The site considered here on chicken angiogenin poses a problem of mixed chemistry. A helical stretch exposes small hydrophobic side chains beside asparagine and arginine, and the flanking loops add both nonpolar and hydrogen-bonding groups. A binder has to cover the hydrophobic surface while leaving its polar neighbours either paired or open to water. The binder examined is a nanobody, and all of its structures and binding outcomes are computed rather than measured.

Target sequence: YGVPTYQDFLRTHVDFPKTSFPNIAAYCNVMMVRRGINVHGRCKSLNTFVHTDPRNLNTLCINQPNRALRTTQQQLPVTDCKLIRSHPTCSYTGNQFNHRVRVGCWGGLPVHLDGTFP

Starting nanobody: QLQLVESGGGLVQAGGSLRLSCTASGSAFAMGWFRQGPGKEREFVASILWEGGTTYYADSVKGRFTISRDNAKNTLYLQMNSLKSEDTAVYYCAALTFDPGFTPSYHWGKGTRVTVSS

Modelled complex:
Amino acid sequence: YGVPTYQDFLRTHVDFPKTSFPNIAAYCNVMMVRRGINVHGRCKSLNTFVHTDPRNLNTLCINQPNRALRTTQQQLPVTDCKLIRSHPTCSYTGNQFNHRVRVGCWGGLPVHLDGTFP
Amino acid sequence: QLQLVESGGGLVQAGGSLRLSCTASGSAFAMGWFRQGPGKEREFVASILWEGGTTYYADSVKGRFTISRDNAKNTLYLQMNSLKSEDTAVYYCAALTFDPGFTPSYHWGKGTRVTVSS
């Protein structure tokens, strides 16, 4: 088990500007593969993509101790990709929200998406 | 129907090297290698996005294995260095495609056997 890195956080949780697809299920089905989330032979049950400049998340972790949990004051556009079928392939549905985003910090940078909230 | 044909498996001494090849009959969104060791479930080894060439590796093979492609030949490679007895497995080439509705499908080769002797 490794500690997640800032680059892993960006790869798995930040998509800005939001990549265009014809519908939200298409977005989730492709992005879960494109971002290397579903490459380990298992389907991740839920993944959130945040559609903001990553600098808006980085500022949450400035001068914060390791493992600090920090939440945005403002709501940000997010897409929740939820697994609906794992066989024969990982297939997703999705929901879009404007939610506040909570991240975990390490080394002054976000490395973990802890949750999203209204 | 997308066809995948692996080659390059064989018997090799621990510490040695092998290169696997997989030729695809058509286009894929991503291709990769999975392996199944004796008495084990099939596990992810490495993958590559066909556009852009982004690669992903299982932790157990990072630094030892290199995935690559030749787009002109529709051929995927896996260079395996510093082989260990735990690398003994049947190695399967896999491809991921999306239909026009963005539904994912996996396609599998028949596999090529790699045996690493001590």

Residues are numbered sequentially along each chain, not by an antibody scheme. Each variant is made from, and compared with, the template, meaning the best design up to that point. Changes are always in the binder, and angiogenin residues are marked as the target's.

## Variant 1: A30S, E51S, G52S

Three serines enter the loops, through A30S in CDR1 and E51S and G52S in CDR2. Ala30 only grazes target Val33, while Glu51 and Gly52 have no lasting contact. Given these changes, the model would expect improved binding, and the variant becomes the template. The serines add no contacts, so the interface does not explain the gain. No single change can be credited.

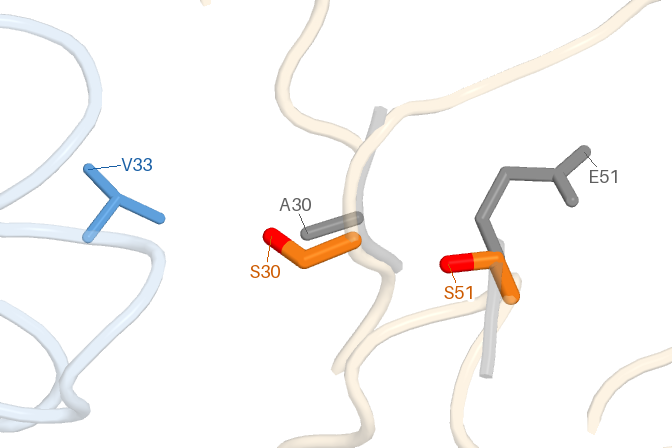
A30S and E51S with target Val33, showing old side chains in gray, new ones in orange and target residues in blue. Dashes in these pictures mark polar contacts in a single prediction; the text follows the consensus of the predictions, so the two can differ.

## Variant 2: L49Y, S52G, T103K

L49Y replaces a CDR2 leucine that rests against target Arg34, while S52G and T103K alter residues with no stable target partner. Predicted binding by this variant trails that of the template by a wide margin. The model cannot place the binder reliably. Tyrosine may be too bulky beside the arginine, but a more flexible CDR2 or the added positive charge could also be responsible.

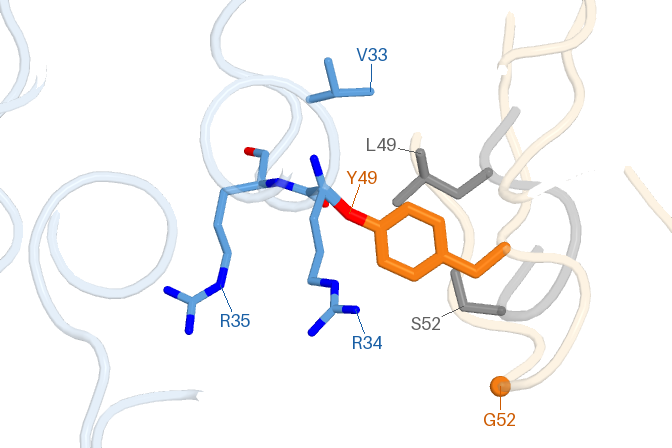
L49Y and S52G with target Val33, Arg34 and Arg35.

## Variant 3: Y56L

Y56L removes an aromatic ring just after CDR2. In the template, Tyr56 lies against target Gly36 and Val39 and hydrogen-bonds to the backbone of that glycine. In short, Y56L is predicted to bind far worse. No dependable bound structure emerges. Glycine leaves the main chain accessible to a flat ring, and leucine probably fits that surface poorly, besides lacking a hydroxyl.

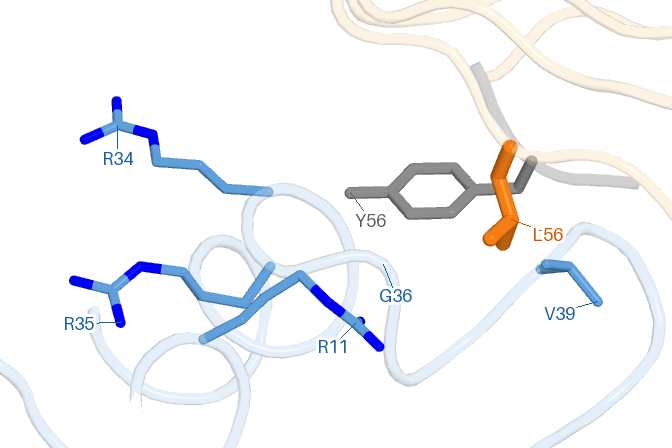
Y56L with target Arg34, Arg35, Gly36 and Val39.

## Variant 4: S47M, L49D, Y56Q

S47M lengthens a residue that brushes target Val39, L49D puts an acid where leucine meets target Arg34, and Y56Q replaces the ring on target Gly36 and Val39. Following these changes, the nanobody is expected to bind much more weakly. Its placement is too uncertain to establish a salt bridge. Losing nonpolar surface at positions 49 and 56 is a plausible cause, although the changes cannot be separated.

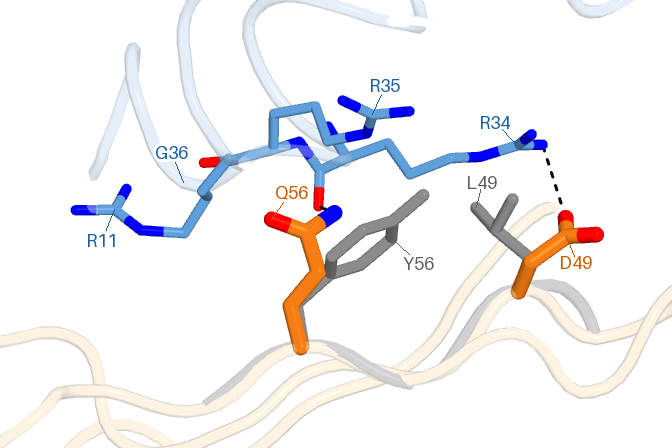
Y56Q and L49D with target Arg11, Arg34, Arg35 and Gly36, the old binder superimposed on the new pose.

## Variant 5: S105E

S105E introduces a negative charge in CDR3, where Ser105 scarcely reaches target Thr89. No appreciable effect on affinity is expected, and the template is retained. Glu105 stays equally peripheral. Elsewhere, binder Asp59 and Lys62 meet target Tyr1, Phe29 leaves target Arg34, and Tyr56 exchanges its hydrogen bond to target Gly36 for contact with target Arg35. These shifts may offset one another.

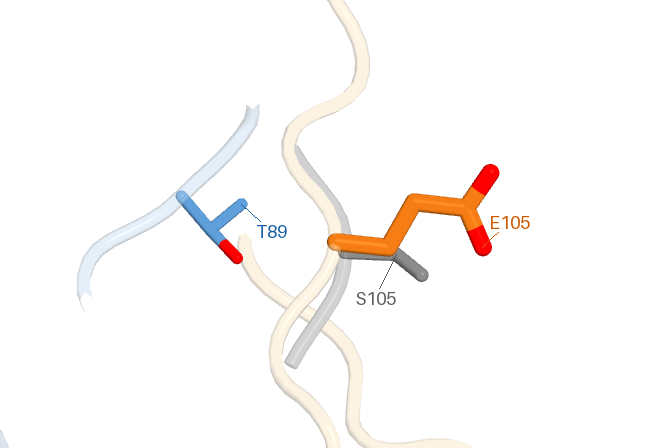
S105E with target Thr89.

## Variant 6: P104V

P104V replaces a CDR3 proline that sits against target Thr89 and hydrogen-bonds to it through the binder's backbone. The change is predicted to be a severe setback, and the binding geometry becomes uncertain. Valine is similar in size but lacks the ring that restrains the main chain, so proline probably serves to hold the loop in shape.

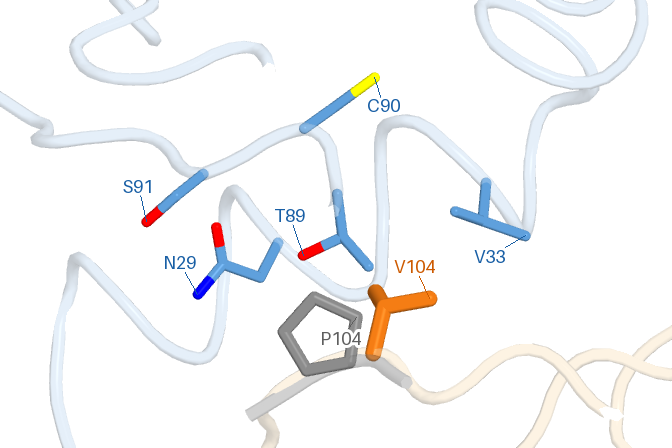
P104V with target Asn29, Val33, Thr89, Cys90 and Ser91.

## Variant 7: F98Y

F98Y adds a hydroxyl to the CDR3 ring that covers target Asn29 and Val30. Given this addition, the model would expect greatly diminished binding. It offers no trustworthy complex to inspect. One possibility is that the ring tip has little spare room, or that the hydroxyl gives up water without finding a partner.

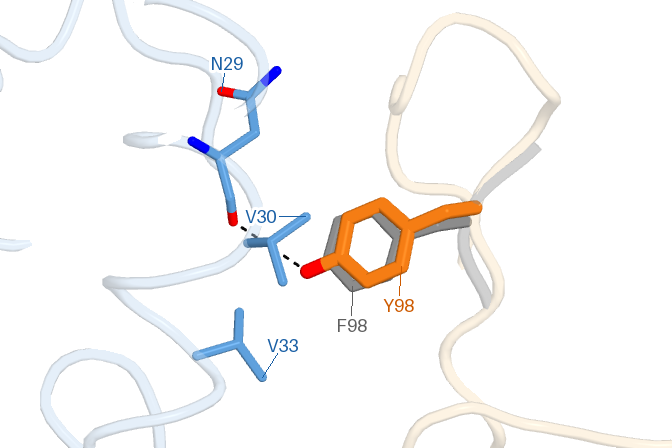
F98Y with target Asn29, Val30 and Val33.

## Variant 8: F29W

F29W enlarges the CDR1 aromatic residue that spans target Val30, Val33 and Arg34. Modelled binding by the F29W variant falls far behind that of the template. The new contacts cannot be assigned with confidence. Tryptophan is still aromatic and hydrophobic, which suggests that its size or shape is unsuited to this face of the helix.

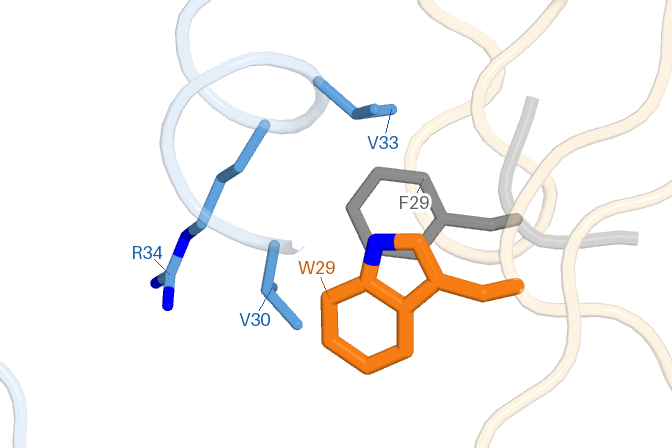
F29W with target Val30, Val33 and Arg34.

## Variant 9: L49Y, L96V, F98L

L49Y enlarges the residue on target Arg34, L96V shortens the CDR3 residue on target Val33, and F98L removes the ring from target Asn29 and Val30. The prediction, briefly, is much worse binding. The model settles on no convincing arrangement. All three positions face the helix, so disturbed packing is likely, but the share of each change is unknown.

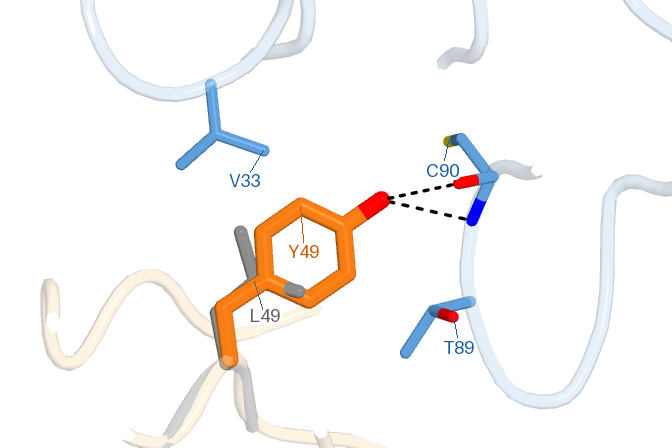
L49Y with target Val33, Thr89 and Cys90, the old binder overlaid on the new pose.

## Variant 10: F102I

F102I alters a CDR3 residue whose ring lies across target Phe21, Pro22, Ala26 and Val30, and whose backbone hydrogen-bonds to target Asn29. Following F102I, the binder is computed to hold the target far more weakly. Its position is poorly defined. A shorter, branched side chain presumably cannot bridge the target's loop and helix as a ring does.

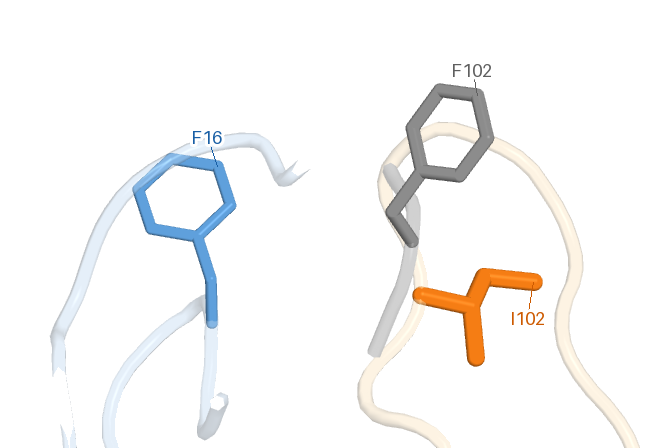
F102I with target Phe16, the old binder superimposed on the new pose.

## Variant 11: F98L

F98L now appears alone, replacing the phenylalanine against target Asn29 and Val30. The predicted effect on affinity is strongly detrimental, and no reliable docking results. This change is therefore sufficient for a loss like that of variant 9, although its companions there may also be harmful. Hydrophobicity without the ring's broad face appears inadequate.

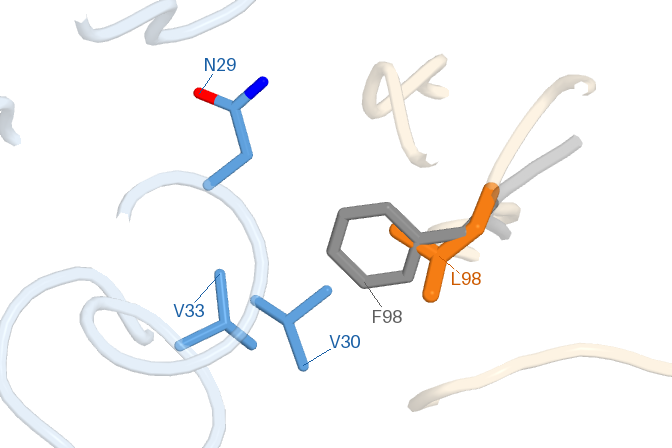
F98L with target Asn29, Val30 and Val33.

## Variant 12: Y106T

Y106T places a small polar residue near the end of CDR3, where Tyr106 leans on target Thr89. The model rates it a likely improvement, and it is carried into the template. Thr106 hydrogen-bonds to target Thr89 through both backbone and side chain, while Pro104 loses its own backbone bond to that residue. Close polar pairing seems to suit this target loop better than aromatic packing does.

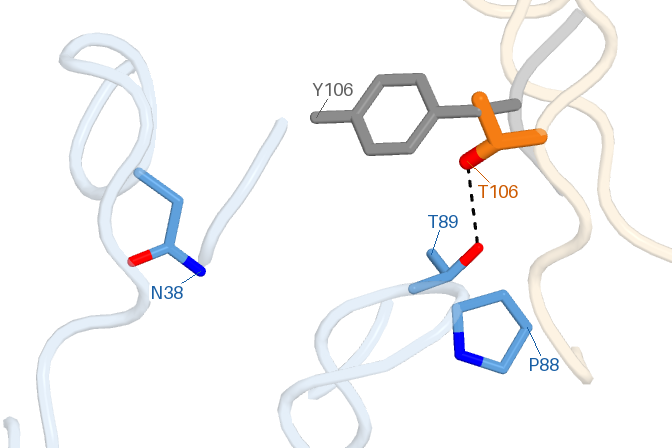
Y106T with target Asn38, Pro88 and Thr89.

## Variant 13: F102Y

F102Y adds a hydroxyl to the ring lying on target Phe21, Pro22, Ala26 and Val30. Given F102Y, the model would expect stronger binding, and this variant becomes the template. Tyr102 preserves that packing and the backbone hydrogen bond to target Asn29. No new contact accounts for the gain, though a polar tip may be more comfortable if this end of the ring meets water.

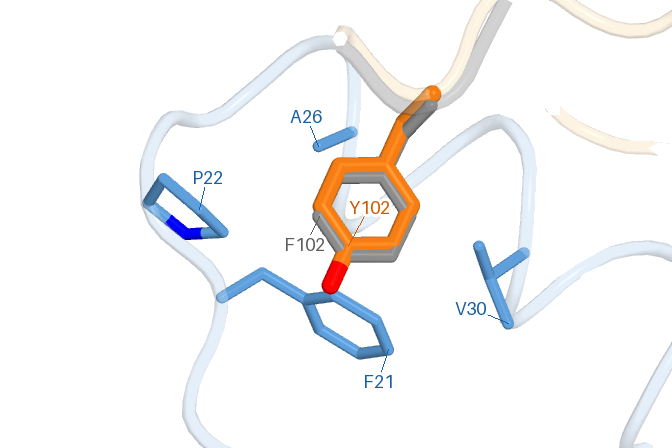
F102Y with target Phe21, Pro22, Ala26 and Val30.

## Variant 14: L49Y, S52G, Y102F

L49Y replaces the leucine on target Arg34, S52G restores a glycine outside the contact surface, and Y102F takes the hydroxyl off the ring by target Phe21 and Pro22. Computed binding by this variant lags far behind that of the template. No credible binding mode is found. Because earlier templates accommodate both Gly52 and Phe102, suspicion falls on L49Y, although it is not tested alone.

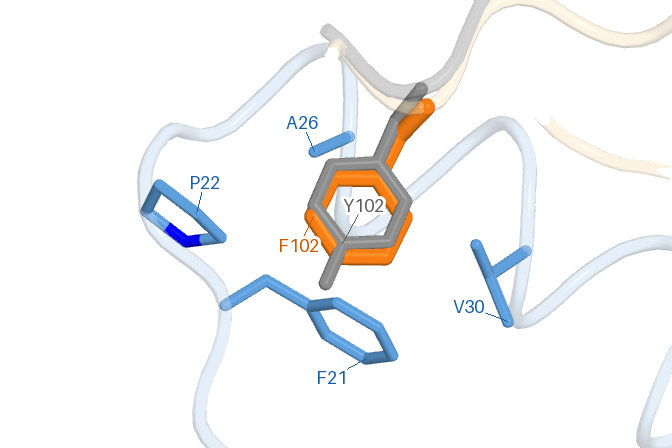
Y102F with target Phe21, Pro22, Ala26 and Val30.

## Variant 15: F98L

F98L again removes the ring from target Asn29 and Val30, now in a template carrying Tyr102 and Thr106. In brief, worse binding is predicted, and the change is not kept. Leu98 contacts target Val30 and Val33 but no longer target Asn29. The binder gains contacts at target Val39 and Gly41, while Phe29 leaves target Val30 and both Leu49 and Tyr56 lose interactions with target Arg34. The ring may thus help to seat the whole binder on the helix.

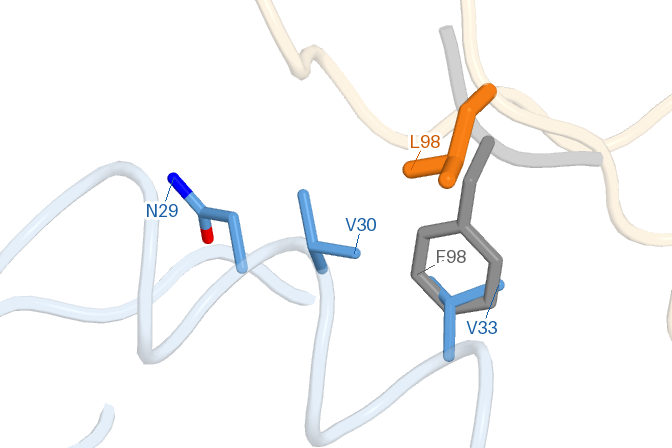
F98L with target Asn29, Val30 and Val33, the old binder overlaid on the new pose.

## Variant 16: S105Q

S105Q puts a longer, neutral side chain where serine skims target Thr89. Following S105Q, the nanobody is expected to bind about as strongly as before, so the template stands. Gln105 remains marginal. Binder Phe34 and Leu49 pick up target Gly41 and Val33, respectively, and Tyr56 loses its hydrogen bond to the backbone of target Arg34. As with glutamate, the side chain probably lies mostly in solvent.

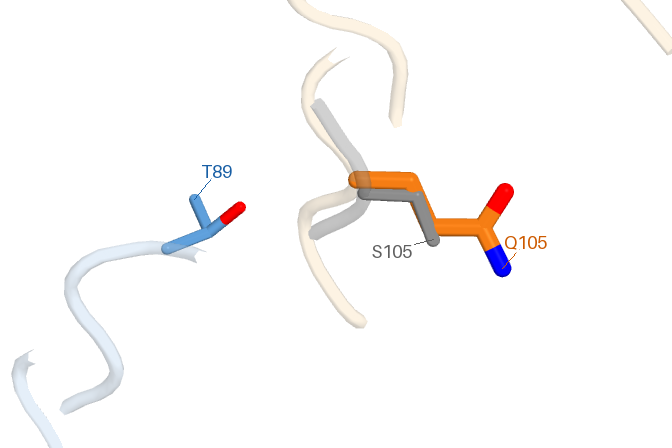
S105Q with target Thr89.

## Variant 17: S47Y

S47Y introduces a large ring at the base of CDR2, where Ser47 makes only glancing contact with target Val39. The expected effect on affinity is negligible, and serine is retained. Both Tyr47 and Leu49 now reach target Val33. The extra packing may merely repay the cost of accommodating the ring.

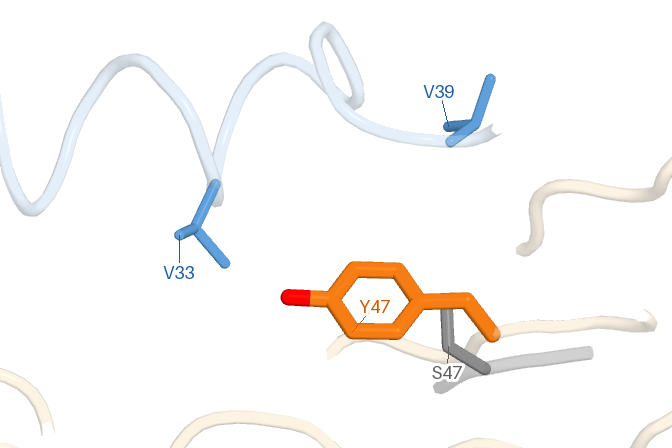
S47Y with target Val33 and Val39.

## Variant 18: L96S

L96S exchanges the leucine against target Val33 for a small polar residue. By the model's estimate, it is likely a major setback. The complex is no longer predicted with any assurance. Serine probably leaves the valine poorly covered and puts a hydroxyl in nonpolar surroundings.

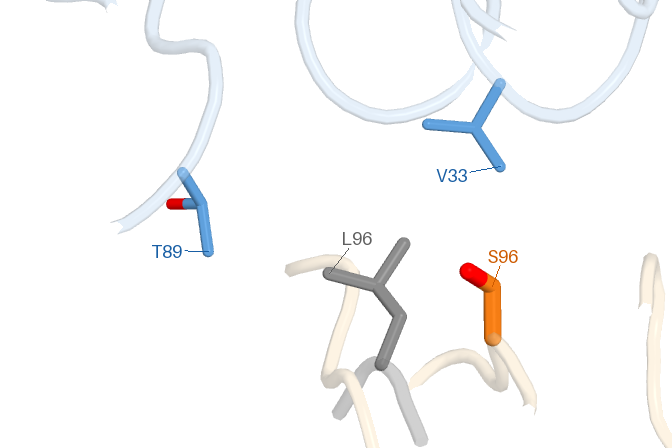
L96S with target Val33 and Thr89.

## Variant 19: L49E, L96F, S105H

L49E and L96F replace the leucines on target Arg34 and Val33, respectively, and S105H alters the serine at the fringe of target Thr89. Given these changes, the model would expect sharply diminished binding. Glu49 does form a salt bridge with target Arg34, and Phe96 still meets target Val33, but the binder shifts. Binder Glu41 engages target His40 as Phe44 leaves it, Phe29 loses target Val33, and Tyr56 loses its bond to the backbone of target Arg34. The salt bridge apparently cannot compensate for the altered packing, which cannot be traced to one change.

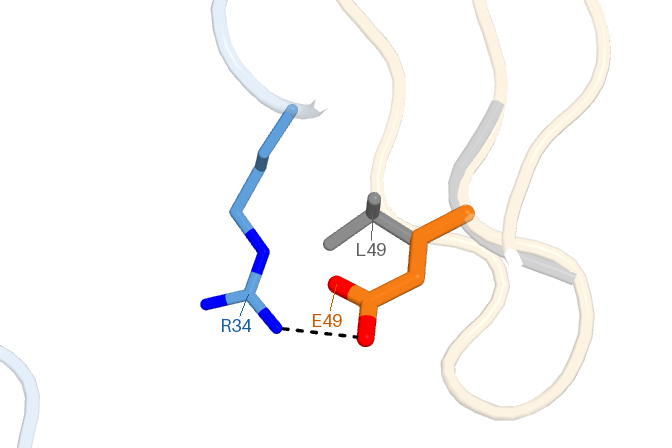
L49E with target Arg34, the old binder superimposed on the new pose.

## The resulting design

The best design overall is variant 13, which carries A30S, E51S, G52S, F102Y and Y106T. It is predicted to bind far better than the starting nanobody, with moderate confidence in the modelled interface.

Final nanobody: QLQLVESGGGLVQAGGSLRLSCTASGSAFSMGWFRQGPGKEREFVASILWSSGTTYYADSVKGRFTISRDNAKNTLYLQMNSLKSEDTAVYYCAALTFDPGYTPSTHWGKGTRVTVSS

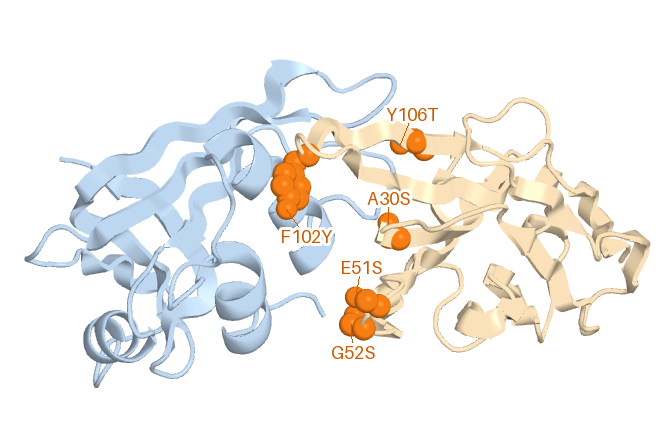
The final complex, with the target in pale blue, the binder in pale orange and side chains that differ from the start as orange spheres.

The predictions favor a closely fitted nonpolar cover for the target helix. The binder supplies it with Phe29 on target Val30 and Val33, Phe98 on target Asn29 and Val30, Leu96 on target Val33 and Leu49 on target Arg34, although the case for Leu49 rests on combined changes. Aromatic rings are favored on either side, with Tyr102 by target Phe21 and Pro22, and Tyr56 over target Arg35, Gly36 and Val39. Binder Phe44 also covers target Val39 and His40, but is never varied. At target Thr89, the preference is for proline at binder position 104 and a hydrogen-bonding threonine at 106.

The serines at binder positions 30, 51 and 52 are supported only as a group, and positions 47 and 105 accept the changes tried without predicted benefit. The predictions argue against removing the rings at 56, 98 or 102, enlarging Phe29, adding a hydroxyl to Phe98, or making Leu96 small and polar. They also give no support to trading the packing on target Arg34 for an opposite charge.